# Side-chain swaps in an Fv modelled against a SAF domain-containing protein

The target was a SAF domain-containing protein from unclassified Candidatus Rokubacteria.

Target sequence: MAAVLHLLKGADVSLPLTVIAQEVRAGDDVTVALLPGAPTPAALPAGVLVRRVGADLSCGQLLDLVFAADRVVTW

Starting Fv, numbered sequentially along each chain: VH: EVQLVQSGAEVKKPGASVKVSCKASGYTFTSYPMHWVRQAPGQGLEWIGGINISLGLTIYRRKFQGRVTMTADTSTSTVYMELSSLRSEDTAVYYCARTRFYALAYWGQGTLVTVSS VL: DVQVTQSPSSLSASVGDRVTITCRSSQSLYYSNYNHFFSWYLHKPGKAPQLLIYETSNRASGVPDRFSGSGSGTDFTLTISSLQPEDFATYYCMQMLNLPYTFGQGTKVEIK

Structure prediction before any mutation:
Amino acid sequence: MAAVLHLLKGADVSLPLTVIAQEVRAGDDVTVALLPGAPTPAALPAGVLVRRVGADLSCGQLLDLVFAADRVVTW
Amino acid sequence: EVQLVQSGAEVKKPGASVKVSCKASGYTFTSYPMHWVRQAPGQGLEWIGGINISLGLTIYRRKFQGRVTMTADTSTSTVYMELSSLRSEDTAVYYCARTRFYALAYWGQGTLVTVSS
Amino acid sequence: DVQVTQSPSSLSASVGDRVTITCRSSQSLYYSNYNHFFSWYLHKPGKAPQLLIYETSNRASGVPDRFSGSGSGTDFTLTISSLQPEDFATYYCMQMLNLPYTFGQGTKVEIK
């Protein structure tokens, strides 16, 4: 179990969604940060925290999370 | 299991530099940030900075800006912290640490750096 | 910068005593109704710090249930319900919500 931050920048979310679903099942604390231009994923599991950079999350707050999370995954 | 193994104690003169290593094992090295914390004699714990290896980003506490450099060698799973222009007040035990659930759960054994005239 | 003020700076106690240590942050540590970015550590001379409590109230693996954490927003508490000989150490709290990450000043728990 871990605190995991996913950074999404592209439109193809099939692999990220698969990985996120596995992490949620494993009891991970999952946050998804949507970089500018990234679409909102339609099918995220319940309990995943979603934040849009530039709307819900400043660049400074993103930096705070990048160093505090257990694992950071970029897509 | 996660293990962080640091280099041995160092004795330095004022004005010199020191480079402390932290070899990581038991996890995917590039996926996790590494942090450095120190404790000077009679003082509390002080966060120095961190490196996010996969993003190639470093962040340092302001008082160390310009004197500290953190680097990583992915081929050896080792993080380095170099502190330059050493002063006697930099005498401390230096720790590397990795997070779990927004806390520093895994710590190296510490490296004593002594700065004396 | 977020300042974390820890009190007391030291205390003397006997085995079996209930011990309470507090930390106060200079700004709220809530993030989207989560109070996850606060932790407590035990530190003995010559050893690395040991995580006791993560995410405000969760005991780390192997930490006895006499240790408990609580708090909200700006006010956080570590309680040791019945102090044991191995608990004489210095205790630190830490926030990891905002860079730079900051520790409290420490609380030294000594034998009376």
């Amino acid at each position: 179990m871990a605190a995991v931050l996913h950074l999404l920048k592209g439109a193809d979310v099939s692999l990220p969604l698969t990985v996120i679903a596995q992490e949620v099942r494993a009891g991970d604390d999952v946050t998804v940060a949507l970089l500018p231009g990234a679409p909102t994923p339609a099918a995220l599991p319940a309990g995943v925290l979603v934040r849009r950079v530039g709307a819900d999350l400043s660049c400074g707050q993103l930096l705070d999370l990048v160093f505090a999370a257990d694992r950071v995954v970029t897509w | 299991e996660v293990q962080l193994v640091q280099s041995g104690a160092e004795v330095k003169k004022p004005g010199a530099s020191v480079k402390v290593s932290c070899k990581a094992s038991g996890y995917t090295f590039t996926s996790y940030p590494m942090h450095w914390v120190r404790q000077a004699p009679g003082q509390g714990l002080e966060w120095i900075g961190g490196i996010n290896i996969s993003l190639g980003l470093t962040i340092y506490r302001r008082k160390f800006q310009g004197r500290v450099t953190m680097t990583a060698d992915t081929s050896t799973s080792t993080v380095y912290m170099e502190l330059s222009s050493l002063r006697s007040e930099d005498t401390a035990v230096y720790y590397c640490a990795r997070t779990r659930f927004y806390a520093l759960a895994y710590w190296g054994q510490g490296t004593l750096v002594t700065v004396s005239s | 910068d977020v300042q974390v003020t820890q009190s007391p700076s030291s205390l003397s106690a006997s085995v079996g005593d209930r011990v309470t240590i507090t930390c106060r942050s200079s700004q709220s540590l809530y993030y989207s109704n989560y109070n996850h970015f606060f932790s407590w550590y035990l530190h003995k001379p010559g050893k690395a710090p040991q995580l006791l409590i993560y995410e405000t109230s969760n005991r780390a693996s192997g930490v006895p249930d006499r240790f408990s954490g609580s708090g909200s927003g700006t006010d956080f508490t570590l309680t040791i319900s019945s102090l044991q000989p191995e608990d004489f150490a210095t205790y630190y709290c830490m926030q990891m919500l905002n860079l730079p990450y900051t520790f409290g000043q420490g609380t030294k728990v000594e034998i009376k």

All structures and binding effects were computed with a model, not measured.

## CDR-H2, CDR-H3 and their surroundings

The combination of VH I51M, VH F101I and VL H36Y was evaluated for binding, and the prediction was unfavorable. VH Phe101 had rested against target Met1, Ala2 and Asp29, whereas VH Ile51 and VL His36 only grazed the target. The mutant could not be placed reliably, so the cause remained unclear.

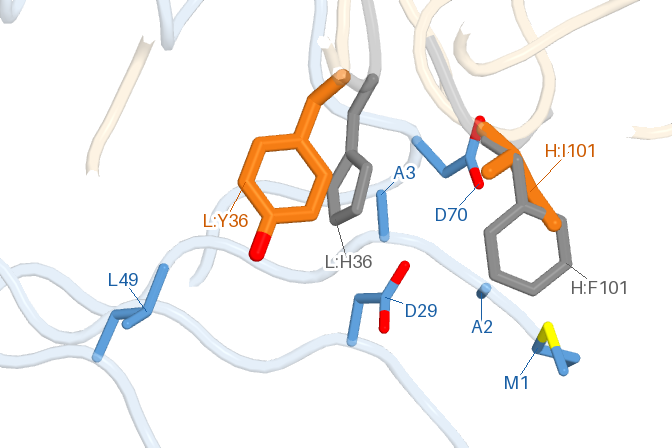
VH F101I and VL H36Y near target Met1, Ala2, Asp29 and Asp70, with old side chains gray, new ones orange and target residues blue. In every panel, a dashed line is a polar contact in that particular model; the description keeps to bonds found in a majority of the models.

The binder was altered by VH N52L, and its predicted grip tightened greatly. In CDR-H2, Asn52 had touched target Val66 and Phe67 and hydrogen-bonded to the Val66 backbone; leucine instead packed against Phe67 and Val72. The nonpolar fit apparently outweighed the lost hydrogen bonds, including those from VH Thr99 and Arg100 to target Asp70. This mutant became the parent sequence.

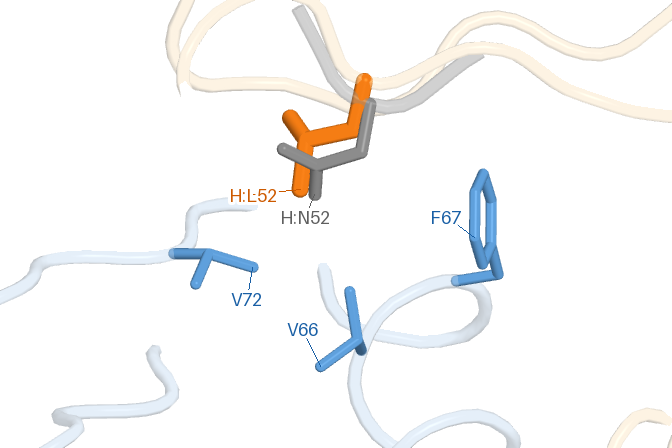
VH N52L beside target Val66, Phe67 and Val72.

A mutant with VH L55Y, F101W and Y102P showed a large loss in predicted affinity. Leu55 had contacted target Thr74, while Phe101 and Tyr102 covered the target's N-terminus. No dependable pose emerged. Proline may have distorted CDR-H3, but its effect was not isolated.

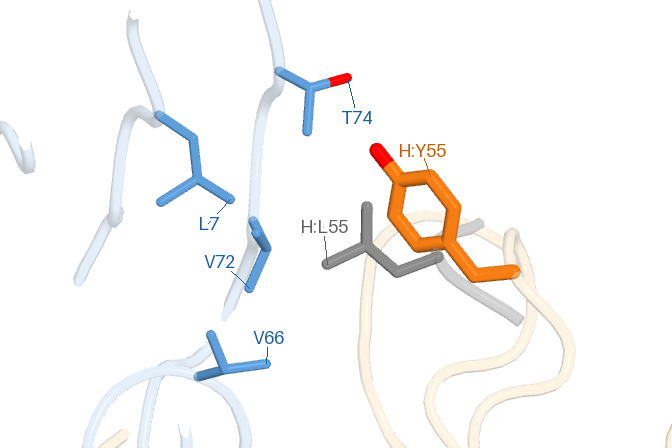
VH L55Y, laid onto the earlier design's pose, with target Leu7, Val66, Val72 and Thr74.

## Around target Phe67 and Ala68

Next VL Y101Q was examined, and predicted binding was enhanced. The CDR-L3 tyrosine had lain against target Phe67 and Ala68, hydrogen-bonding to the backbones of Asp64 and Ala68. Glutamine bonded to the Phe67 backbone instead. VL Leu99 gained contact with that residue, although VL Phe37 and Met96 lost some packing. A slimmer polar side chain may suit this helix end better, and the swap was carried forward.

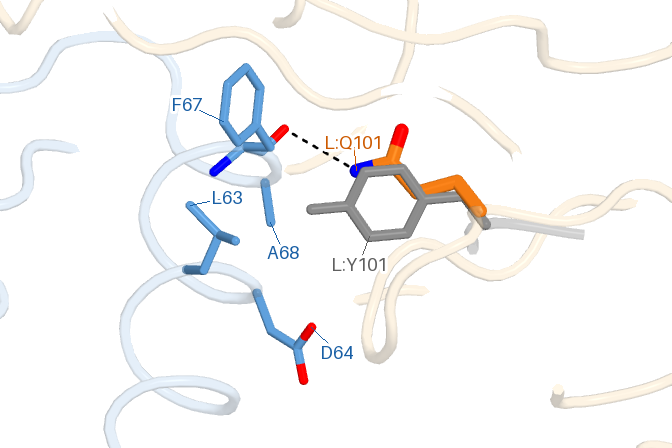
VL Y101Q with target Leu63, Asp64, Phe67 and Ala68.

Where VH T99R was made, predicted affinity slipped. This CDR-H3 position traded a hydrogen bond to the target Ala69 backbone for one to the Phe67 backbone, adding contact with Ala68 and Asp70. VH Tyr102 gained a backbone bond to target Asp70, while VH Phe101 lost its packing against target Ala2. Accommodating arginine in these surroundings may have cost more than its contacts returned.

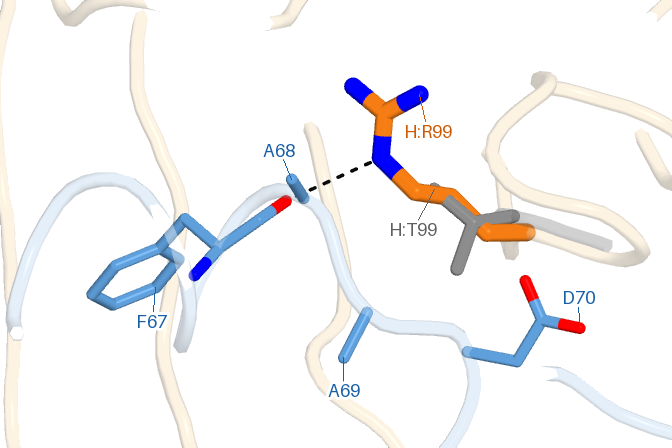
VH T99R with target Phe67, Ala68, Ala69 and Asp70.

VH S31Y, H35I and L52D were evaluated together, and the computed verdict was strongly unfavorable. His35 and Leu52 had both pressed against target Phe67, and Ser31 had paired backbone to backbone with target Val72. No reliable complex was obtained. Placing a charge against this hydrophobic patch was one plausible cause.

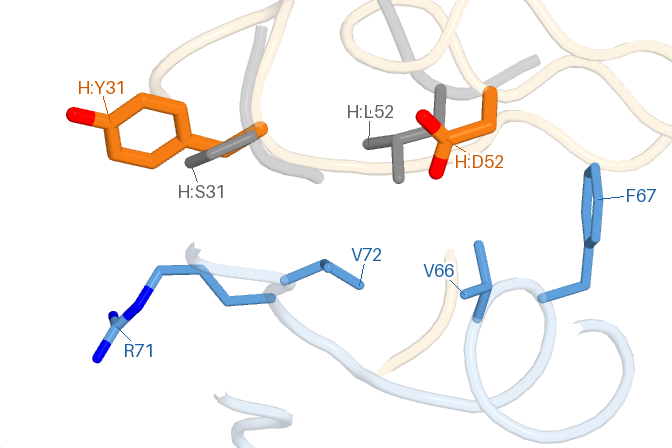
VH L52D and S31Y near target Val66, Phe67, Arg71 and Val72.

Altering the binder by VL M96Y loosened its modelled grip sharply. Methionine had only brushed target Phe67 and Ala68; tyrosine brushed Ala68, and VH Leu52 no longer packed against Phe67. These small changes did not explain so large a drop, though the ring may have crowded neighbouring binder residues.

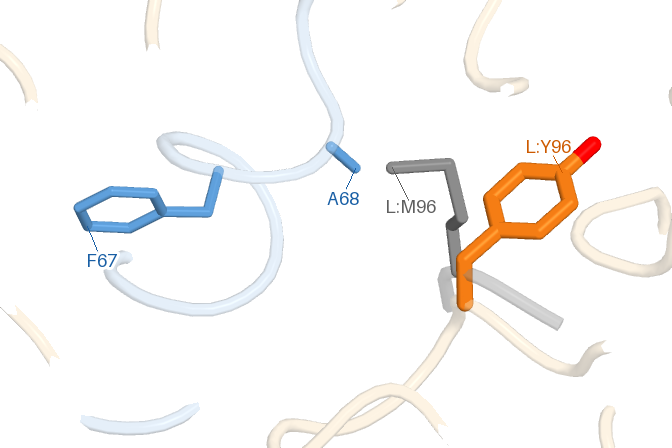
VL M96Y beside target Phe67 and Ala68.

## The VL loops and the central VH contacts

Mutant VL N98R showed essentially no change in predicted affinity. Asparagine's hydrogen bond to target Asp64 gave way to glancing contacts with Gln61 and Asp64, suggesting that the bond contributed little. The parent sequence was retained.

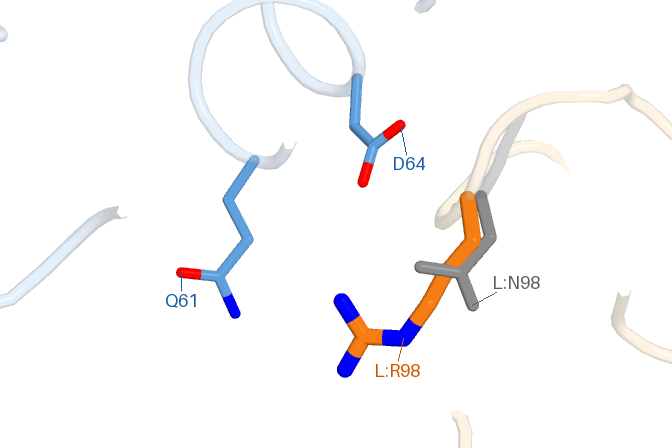
VL N98R beside target Gln61 and Asp64.

When VH I59Y, VH T99Y and VL N98E were examined, predicted binding was greatly diminished. The original residues had contacted target Phe67, Ala69 and Asp64, respectively, and the mutant had no trustworthy pose. Crowding by the tyrosines or repulsion between glutamate and Asp64 could have contributed.

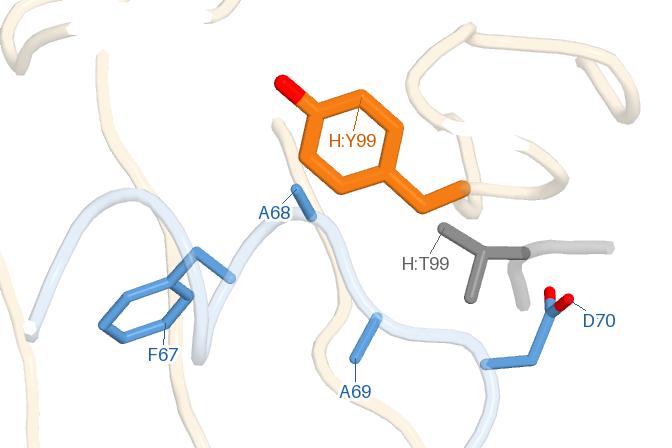
VH T99Y with target Phe67, Ala68, Ala69 and Asp70.

Where VH L52N, VL S32G and VL Q101T were made, expected affinity fell steeply. VH Leu52 and VL Gln101 had both engaged target Phe67, and VL Ser32 had hydrogen-bonded to target Arg51. The mutant's placement was uncertain. Undoing the favorable leucine swap probably accounted for part of the loss.

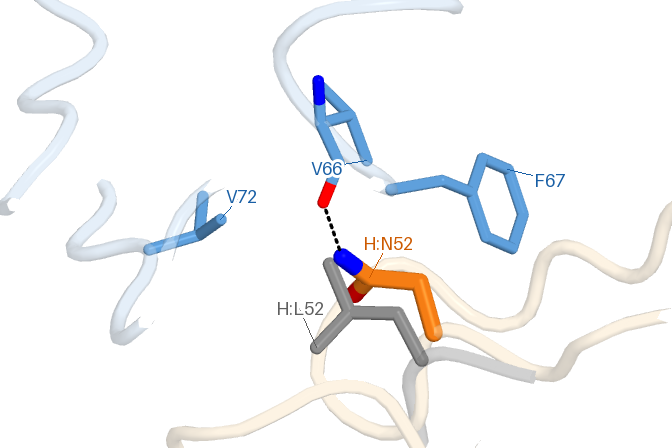
VH L52N beside target Val66, Phe67 and Val72.

VL S32A was evaluated alone, and the prediction was neutral. This CDR-L1 position exchanged its hydrogen bond to target Arg51 for nonpolar contact with target Leu49, apparently an even trade. The swap was not adopted from this mutant.

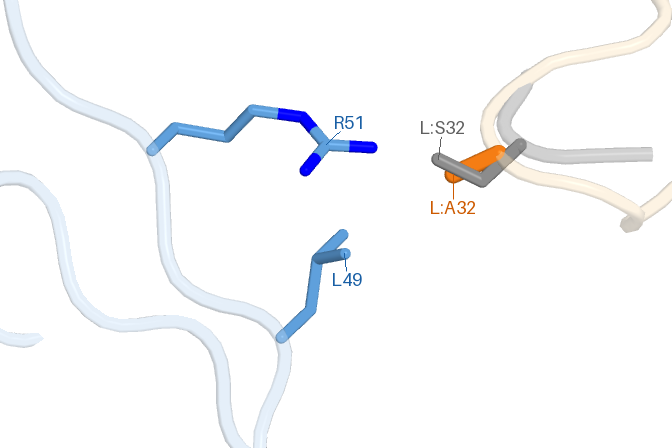
VL S32A with target Leu49 and Arg51.

The binder was then altered by VH T99R, VL S32A and VL M96S together, and its predicted grip tightened. Arginine again replaced threonine's bond to target Ala69 with contacts to Phe67, Ala68 and Asp70, and alanine again met target Leu49. VL Ser96 scarcely reached target Ala68. VH Tyr102 bonded to target Asp70 as before, but now VH Phe101 kept its contact with target Ala2, and VL His36 gained a hydrogen bond to target Asp29. The small serine may have made room for arginine, although M96S was never tested alone. All three swaps entered the parent sequence.

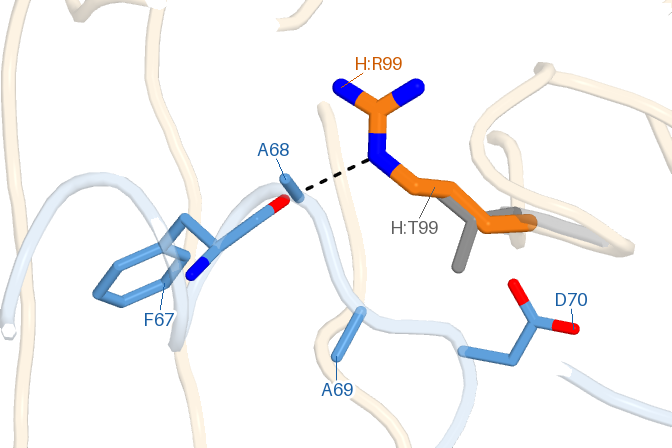
VH T99R near target Phe67, Ala68, Ala69 and Asp70.

A mutant combining VH R99T, VL A32Y and VL N98R showed a loss in computed affinity. Threonine returned to the target Ala69 backbone, tyrosine lay against target Arg51, and VL Arg98 formed a salt bridge with target Asp64. These contacts seemingly failed to offset losing those of VH Arg99 and the bond from VL His36 to target Asp29.

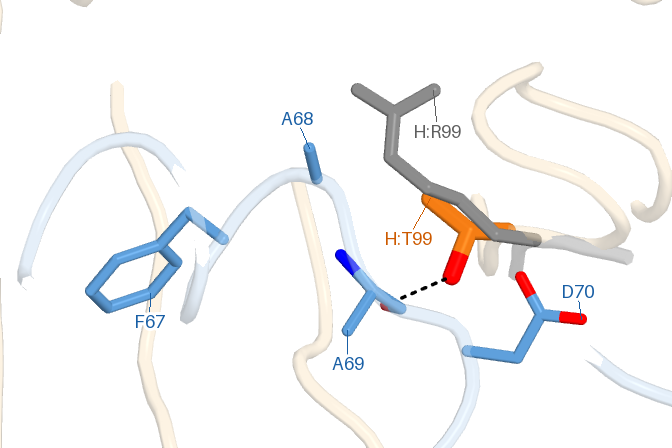
VH R99T with target Phe67, Ala68, Ala69 and Asp70.

## The rim of the interface

Next VH L55N was examined, and modelled binding was diminished. Leucine had leaned on target Thr74, whereas asparagine found no lasting partner, and VH Leu52 lost its packing with target Phe67. This edge of CDR-H2 appeared to benefit from an aliphatic side chain.

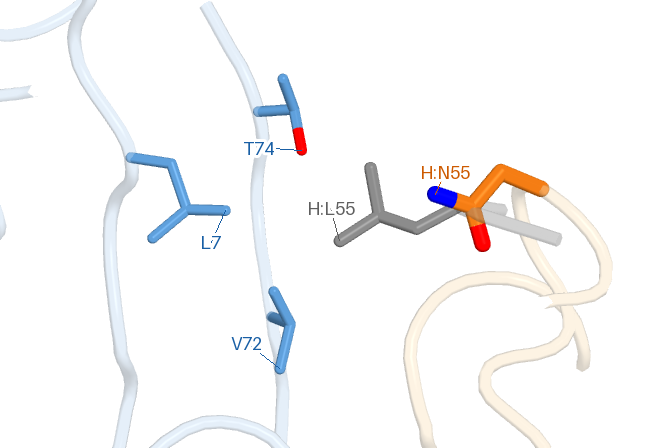
VH L55N near target Leu7, Val72 and Thr74.

Where VH Y32E, VH S54W and VL H36R were made, predicted affinity dropped markedly. VH Tyr32 had covered target Asp70 and Arg71, VH Ser54 had skimmed target Val72, and VL His36 had bonded to target Asp29. Without a credible pose, repulsion between glutamate and Asp70 or crowding by the larger residues remained conjecture.

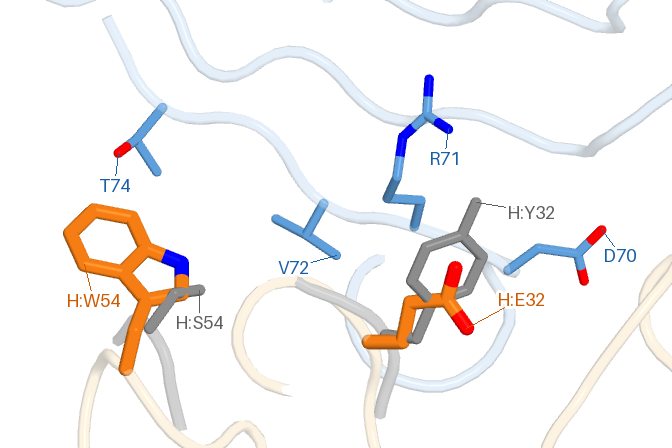
VH Y32E and S54W with target Asp70, Arg71, Val72 and Thr74.

VH F101H was evaluated, and the computed effect was about neutral. Histidine preserved the contact with target Met1 and the backbone bond to target Asp70, but lost target Ala2, while VH Leu52 eased off target Phe67. The smaller ring seemed tolerated, and the parent sequence stayed unchanged.

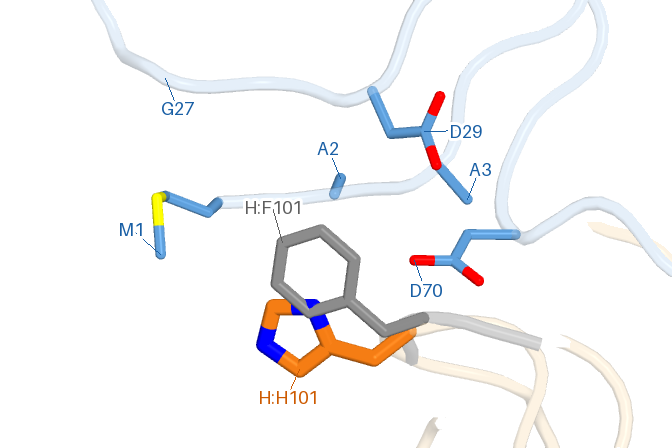
VH F101H near target Met1, Ala2, Asp29 and Asp70.

## The interface as a whole

The best design carried VH N52L and T99R with VL S32A, M96S and Y101Q, and was predicted to bind far better than the starting Fv.

Final sequence: VH: EVQLVQSGAEVKKPGASVKVSCKASGYTFTSYPMHWVRQAPGQGLEWIGGILISLGLTIYRRKFQGRVTMTADTSTSTVYMELSSLRSEDTAVYYCARRRFYALAYWGQGTLVTVSS VL: DVQVTQSPSSLSASVGDRVTITCRSSQSLYYANYNHFFSWYLHKPGKAPQLLIYETSNRASGVPDRFSGSGSGTDFTLTISSLQPEDFATYYCMQSLNLPQTFGQGTKVEIK

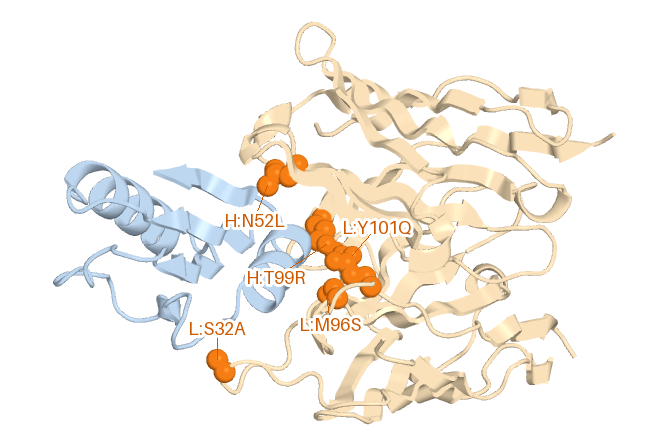
The final complex, with the target pale blue, the binder pale orange and side chains that differ from the start as orange spheres.

The predictions favored a largely hydrophobic enclosure for target Phe67, built from VH Pro33, His35, Leu52, Leu57 and Ile59 and VL Leu99, with hydrogen bonds to its backbone from VH His35, VH Arg99 and VL Gln101. Leucine at VH 52 gave the largest single gain, whereas arginine at VH 99 was favored only alongside small residues at VL 32 and 96.

Around this core, the favored design kept leucine at VH 55, rings at VH 32, 101 and 102, and VL His36 as a partner for target Asp29. VL Asn98 and VH Phe101 tolerated arginine and histidine, respectively. The predictions argued against a bulky ring at VL 96 and a short polar residue at VH 55. Less certainly, because the evidence came from combined swaps, they also disfavored acidic side chains beside target Phe67, Asp64 or Asp70, and proline at VH 102.